# Changing a nanobody against a phage head-tail connector

The target is a phage gp6-like head-tail connector protein from Eubacteriales, or possibly one domain of it: MTVSLEEVKLYLRVDSNEEDELITSFIFTIEELCEGVLRRPLTEFAIVPETIKQAILYGVGCLYEQREIADIKAILVFLKSVLFSYRQEEW

The starting binder is a nanobody, numbered sequentially rather than by an antibody scheme: QVQLQESGGGLVQAGGSLRLSCAASGRTSNLVVMAWFRQTPGKEREFVAAIDLKREIALYADSVKGRLTISRGNAKNTVSLQMNVLKPDDTAVYYCAAAEIDSETGVDYWGQGTQVTVSS

A model of the two together, with the target as the first chain:
């Protein structure tokens, strides 16, 4: 994981362990979305830019706050805008 | 059809401040993101800042974090970029950008650009 569960819990202001598996699943989901937008794995970065880490935190925050009503399209477009300059072209 | 118009660029000494503004007009109801990019000669446009128009959550490029602030303006479909503690490396053409909910790339519309020049 590019961001730790502890970093995410601090961002969400969560201080219990009862939701650890749920939050972990959100982290994986958002990291996969980001890799799709970037068209490359996050492991290709020797040091993951802070902008990408903040994009992951943004996406997890959206899923955590809005769960069943979260608009994945809106999350995805914001990720595409923020990650626009890091995206790998198909050539 | 959305048109973006930037304003507020100019010449400023290092350490100074500028405030850029961008107004969106036309069919703006589907816009969900507004952003700023910048470009120096010989380089590709680079991300500076974006704001989620619904949640008003902003994100920034590493190089500008803590110095630049994107926010919603007072007028509908307007965003501002407050630029503080400017450095010569911030010299660039600054472009407003916007995206709709179904954007393929994350930017559907670009403004014409406004020049920011930071002298030492």
């Amino acid at each position: 994981m590019t961001v730790s569960l502890e970093e995410v819990k601090l961002y969400l202001r969560v201080d219990s362990n009862e939701e650890d598996e749920l939050i972990t699943s959100f982290i994986f989901t958002i990291e996969e979305l980001c890799e799709g937008v970037l068209r490359r794995p996050l492991t290709e970065f020797a040091i993951v830019p802070e902008t990408i880490k903040q994009a992951i935190l943004y996406g997890v925050g959206c899923l955590y706050e809005q769960r069943e009503i979260a608009d994945i399209k809106a999350i995805l477009v914001f990720l595409k805008s923020v990650l626009f300059s890091y995206r790998q072209e198909e050539w | 059809q959305v048109q973006l118009q930037e304003s507020g660029g100019g010449l400023v000494q290092a350490g100074g401040s500028l405030r850029l503004s961008c107004a969106a007009s036309g069919r703006t109801s589907n816009l969900v993101v507004m952003a700023w990019f910048r470009q120096t000669p010989g380089k590709e446009r680079e991300f500076v800042a974006a704001i989620d128009l619904k949640r008003e959550i902003a994100l920034y490029a590493d190089s500008v974090k803590g110095r630049l602030t994107i926010s919603r303006g007072n007028a509908k479909n307007t965003v501002s970029l407050q630029m503080n503690v400017l450095k010569p490396d911030d010299t660039a053409v600054y472009y407003c950008a916007a995206a709709e909910i179904d954007s393929e790339t994350g930017v559907d519309y670009w403004g014409q650009g406004t020049q920011v020049t930071v002298s030492s």

The site is mostly helical. Target Y58, V77, F78, V82 and F84 offer hydrophobic surface, while E50, E65, K73, K80 and R87 supply charges. All structures and outcomes here are computed, and none rests on a binding measurement. Each variant is built on and compared with the reference, the best design so far.

## CDR2 and CDR3

What do L59S in CDR2 and G106S in CDR3 do together?

Prediction: The variant is far inferior by the score. L59 lies against target Q54, A55, F78 and V82, and serine keeps only the last two. S106 adds contacts with target K80, F84 and R87, while T105 loses its backbone hydrogen bond to R87. A hydroxyl may suit the greasy patch at 59 poorly, but neither change is isolated.

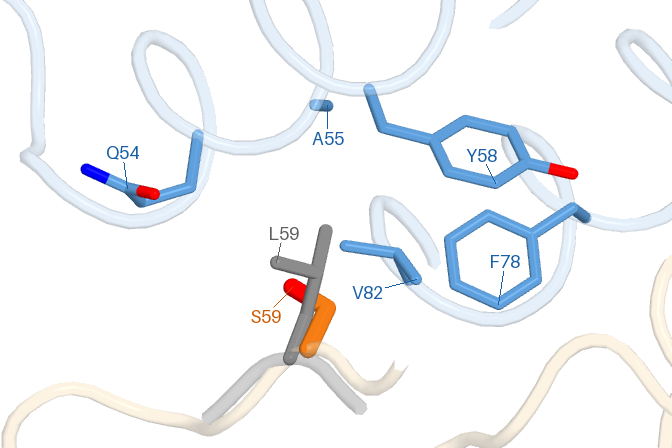
L59S beside target Q54, A55, F78 and V82, with the old side chain gray, the new one orange and target residues blue. Here and below, any dashes link polar atoms that lie close in one sampled model; the discussion ignores those that don't recur across predictions.

How does T105D in CDR3 fare?

Prediction: It is level with the reference and is not kept. Both residues make a backbone hydrogen bond with target R87, which may explain why the side chain matters little.

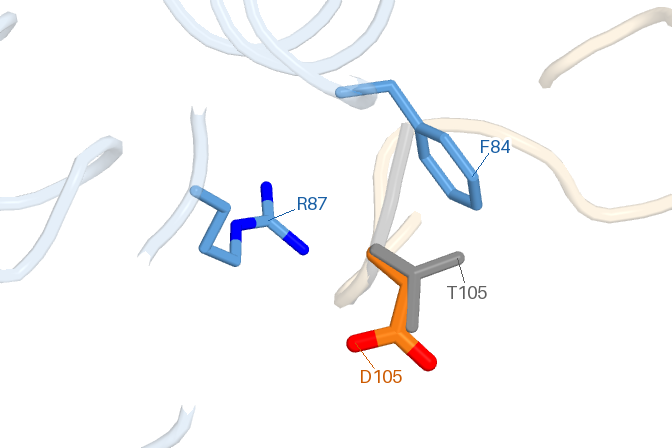
T105D near target F84 and R87.

What about R55G in CDR2 with G106N?

Prediction: By the score, the pair is inferior. Glycine gives up R55's contact with target C62 and its hydrogen bond to Q66. N106 reaches target F84 and R87, apparently without making up the loss.

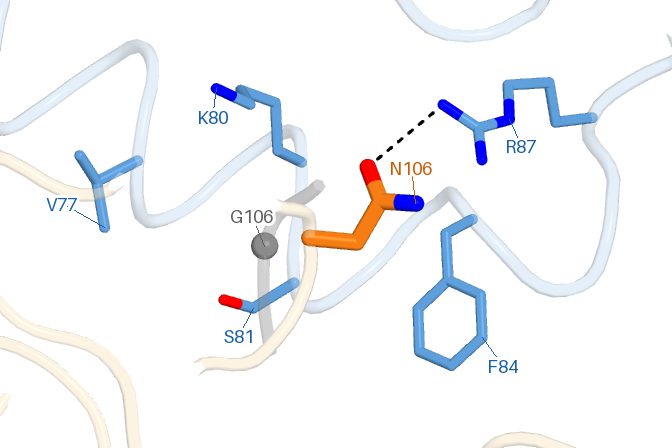
G106N near target S81, F84 and R87.

What does L59A do alone?

Prediction: It is superior by the score and becomes the reference. Alanine loses target A55 but still meets Q54, F78 and V82. Binder R55 gains a salt bridge to target E65, and binder Y60 a backbone hydrogen bond to target Q54. A small nonpolar side chain may let the neighbouring residues settle closer.

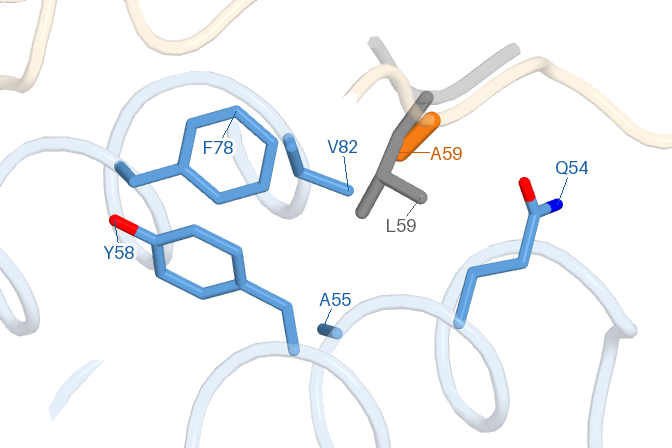
L59A near target Q54, F78 and V82.

How do D52N in CDR2 and D102E in CDR3 compare?

Prediction: Together they are inferior. N52 keeps the hydrogen bond to target Y58 but no longer packs against it, and E102 preserves the salt bridge to target K73. Binder R55 and A59 also lose contacts, so these conservative changes may shift the fit.

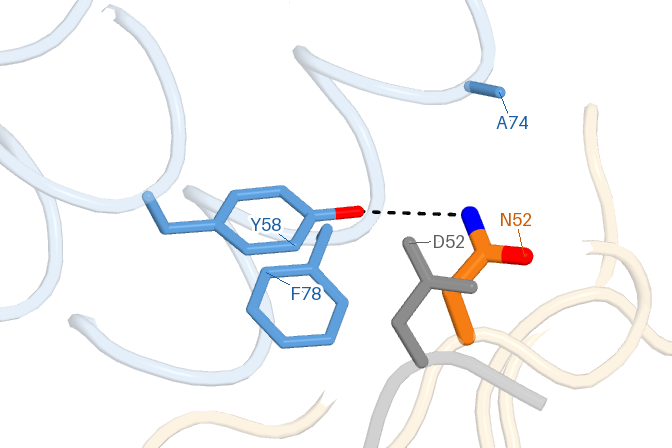
D52N near target Y58 and F78.

## Around target A74, V77 and F78

What follows from V32I in CDR1 with A99G in CDR3?

Prediction: This variant is superior by the score, and both changes carry forward. The longer I32 adds target A74 to its contact with V77, while position 99 only grazes the target before and after. Extra hydrophobic coverage is a plausible cause, though the two changes cannot be separated.

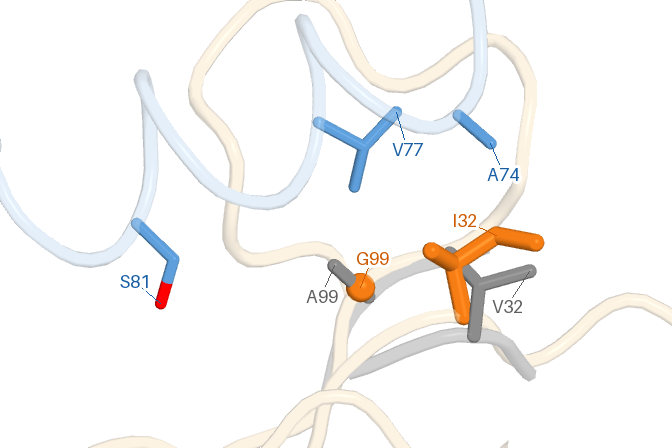
V32I and A99G near target A74, V77 and S81.

And A50W in CDR2 with I101Y in CDR3?

Prediction: The result is far inferior. W50 extends from target F78 to Y58, S81 and V82, and Y101 adds a hydrogen bond to target D71. Yet binder D52, R55 and A59 each lose packing, which suggests that the added bulk displaces CDR2.

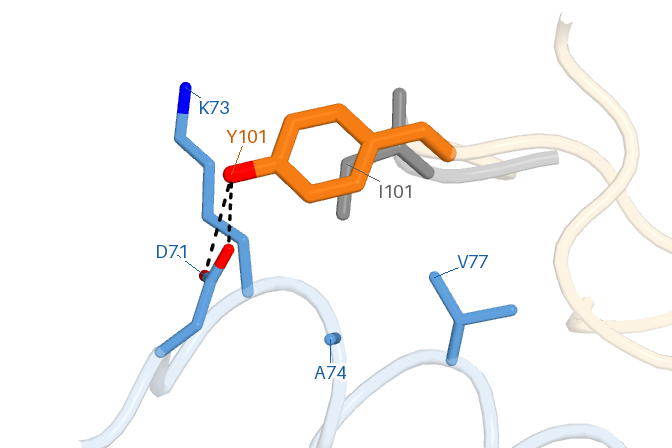
I101Y near target D71, K73 and A74.

## CDR2 from target E65 to F78

What is the effect of R55G alone?

Prediction: The score marks it as far inferior. Arginine rests on target C62 and pairs with E65, whereas glycine makes no lasting contact. The long, positive side chain appears to anchor this edge of the interface.

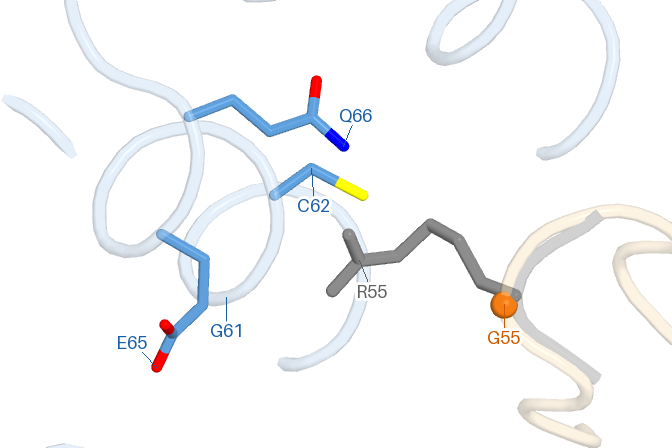
R55G near target C62, E65 and Q66.

How does I57T fare?

Prediction: It roughly ties with the reference and is left behind. Threonine, branched like isoleucine, still leans on target Y58.

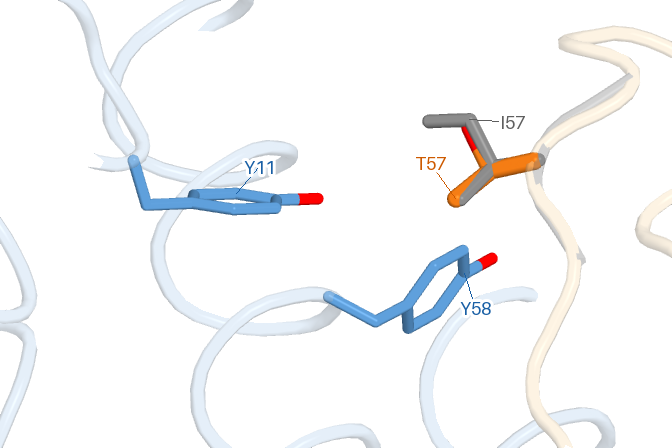
I57T near target Y11 and Y58.

What happens with A50R?

Prediction: It is far inferior by the score. Alanine sits against target F78, and the arginine variant cannot be placed on the target reliably. Its contacts are therefore unknown, but a large charged group probably fits this hydrophobic spot badly.

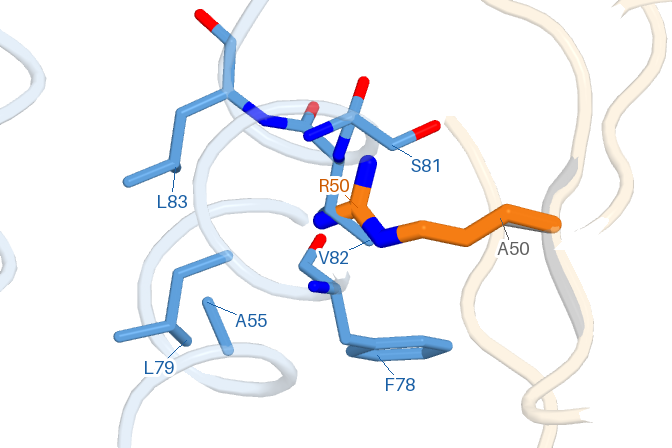
A50R laid onto the earlier design's pose, near target F78, S81 and V82.

## The three loops along the target helices

What do I32L and G106L bring?

Prediction: The score is about the same, so the reference stays. L32 covers target A74 and V77 as isoleucine does. L106 adds packing on target K80, F84 and R87, perhaps offset by the loss of binder K65's salt bridge to target E50.

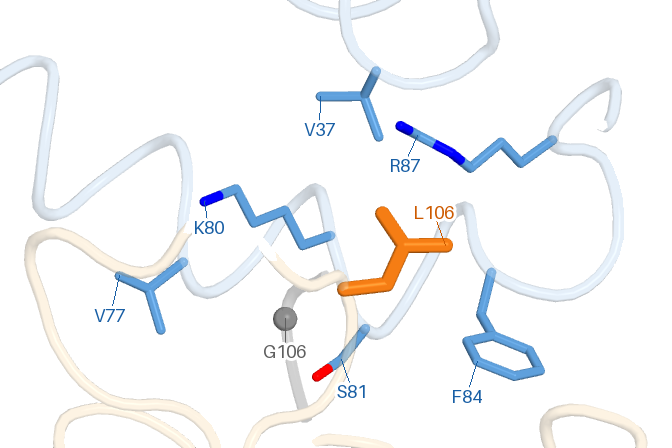
G106L near target K80, F84 and R87.

How do I51L and I57R in CDR2 compare?

Prediction: This pair is far inferior. Position 51 only brushes target F78 either way. R57 stays on target Y58, hydrogen bonds to Y11 and forms a salt bridge with E65, which binder R55 loses. The two arginines may compete for one partner, although I51L could contribute.

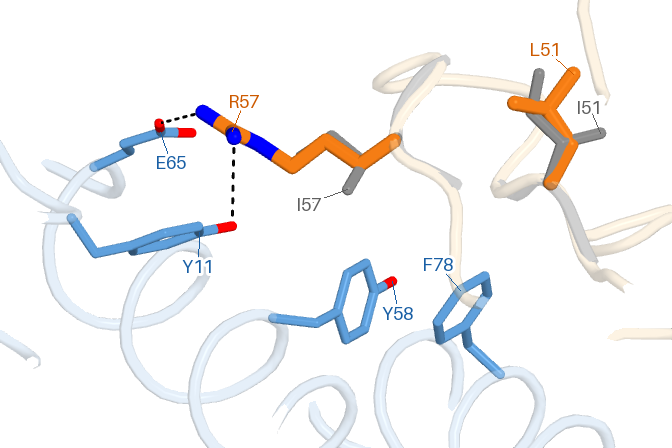
I57R and I51L near target Y11, Y58, E65 and F78.

## CDR3 from target K73 to R87

What does I101V do?

Prediction: It makes little difference and is not adopted. The shorter valine gives up packing on target K73 and A74, suggesting that those contacts are dispensable.

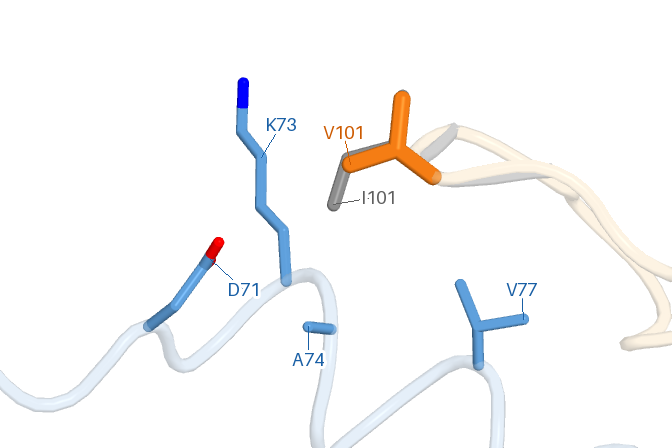
I101V near target K73, A74 and V77.

How does T105D fare on the present reference?

Prediction: It is again level, and the reference stands. Aspartate now adds a salt bridge to the backbone hydrogen bond with target R87. The cost of stripping water from the two charges may cancel the gain.

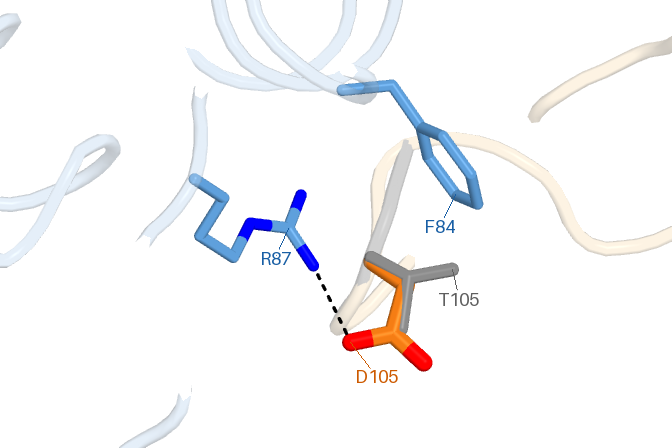
T105D beside target F84 and R87.

What comes of L53I in CDR2 with V107Q in CDR3?

Prediction: The variant is superior by the score and becomes the reference. Position 53 has no lasting target contact in either form. Glutamine trades valine's packing on target F84 for glancing contact with K80, S81 and F84. The contacts do not explain the gain, and neither change can claim it alone.

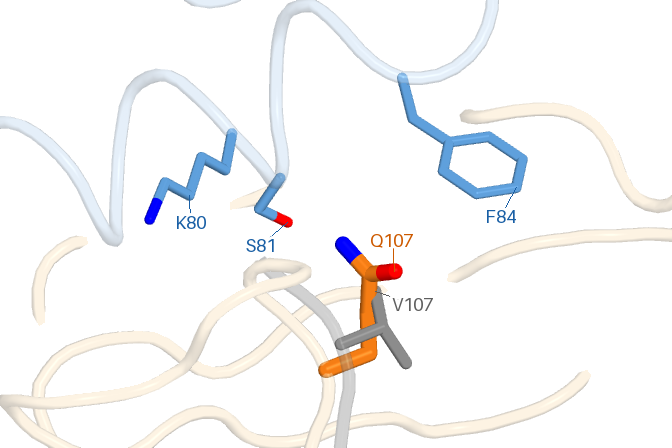
V107Q near target K80, S81 and F84.

What about T105V?

Prediction: The two designs score alike, and threonine stays. In this reference T105 only skims target K80 and S81, and valine skims K80. Binder G106 and Q107 gain hydrogen bonds to target S81 without evident benefit.

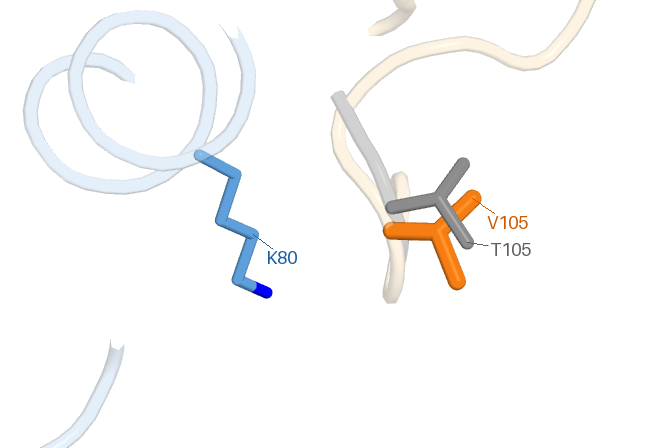
T105V near target K80.

How do I101T and G106E perform?

Prediction: They are about even with the reference and are not kept. T101 retains target A74 but loses K73. E106 gains a salt bridge to target R87 while binder K65 loses its own to target E50, possibly an even trade.

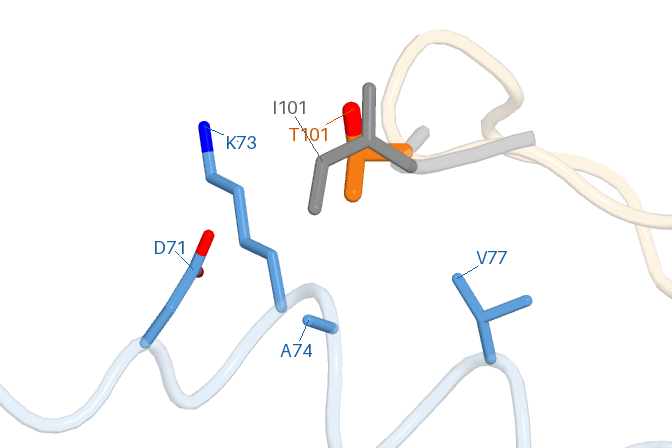
I101T near target K73 and A74.

What is the effect of I51V with G99F?

Prediction: By the score, it is far inferior. Position 51 remains marginal to target F78. F99 presses on target S81, which binder V33 loses, and binder S103 comes away from target V77 and K80. The ring probably crowds CDR3, though I51V is not tested alone.

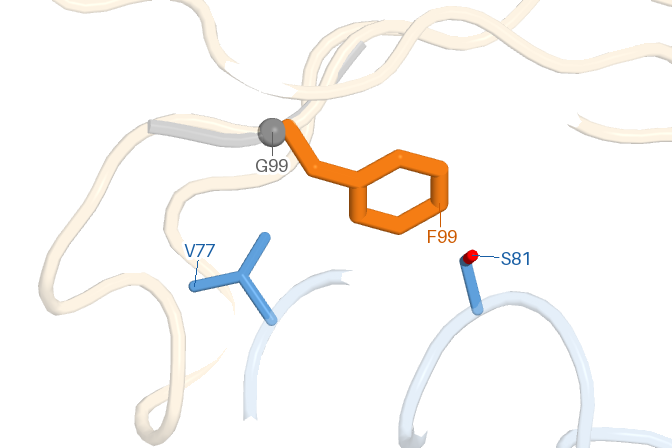
G99F near target V77 and S81.

## The whole interface

The best design carries V32I, L53I, L59A, A99G and V107Q, and is far superior to the start by the score, with a confidently predicted interface: QVQLQESGGGLVQAGGSLRLSCAASGRTSNLIVMAWFRQTPGKEREFVAAIDIKREIAAYADSVKGRLTISRGNAKNTVSLQMNVLKPDDTAVYYCAAGEIDSETGQDYWGQGTQVTVSS

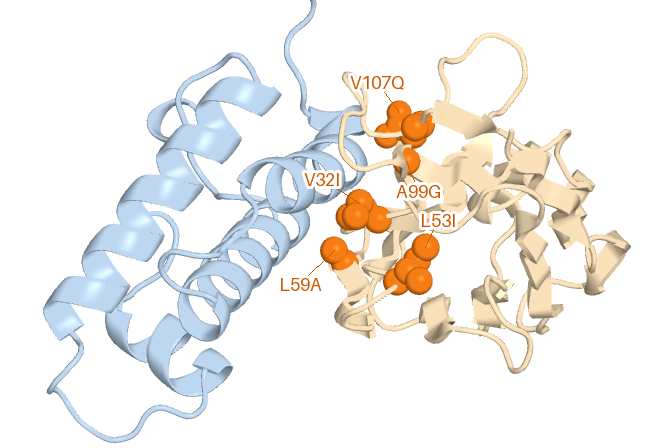
The final complex, with the target pale blue, the binder pale orange and side chains that differ from the start as orange spheres.

The predictions favor close hydrophobic coverage of the target helices. Binder I32 and V33 cover the region of target A74, V77 and F78, while framework F47 and F37 meet target V82 and F84. Alanine is favored over leucine at binder 59, and small residues appear to suit 50 and 99.

Among the polar contacts, the clearest preference is for arginine at binder 55, facing target E65. The best design also pairs binder D52 with target Y58, binder D102 with target K73, and binder D62 and K65 with the region around target E50, though none of these is tested alone. Binder 57 accepts isoleucine or threonine, and 101 and 105 tolerate modest changes.

The predictions argue against removing R55 or putting arginine at binder 50. Less certainly, since the evidence comes from paired changes, they disfavor large rings at 50 or 99, serine at 59 and a second arginine at 57. Extra contacts with target R87 bring no predicted gain in any variant that makes them.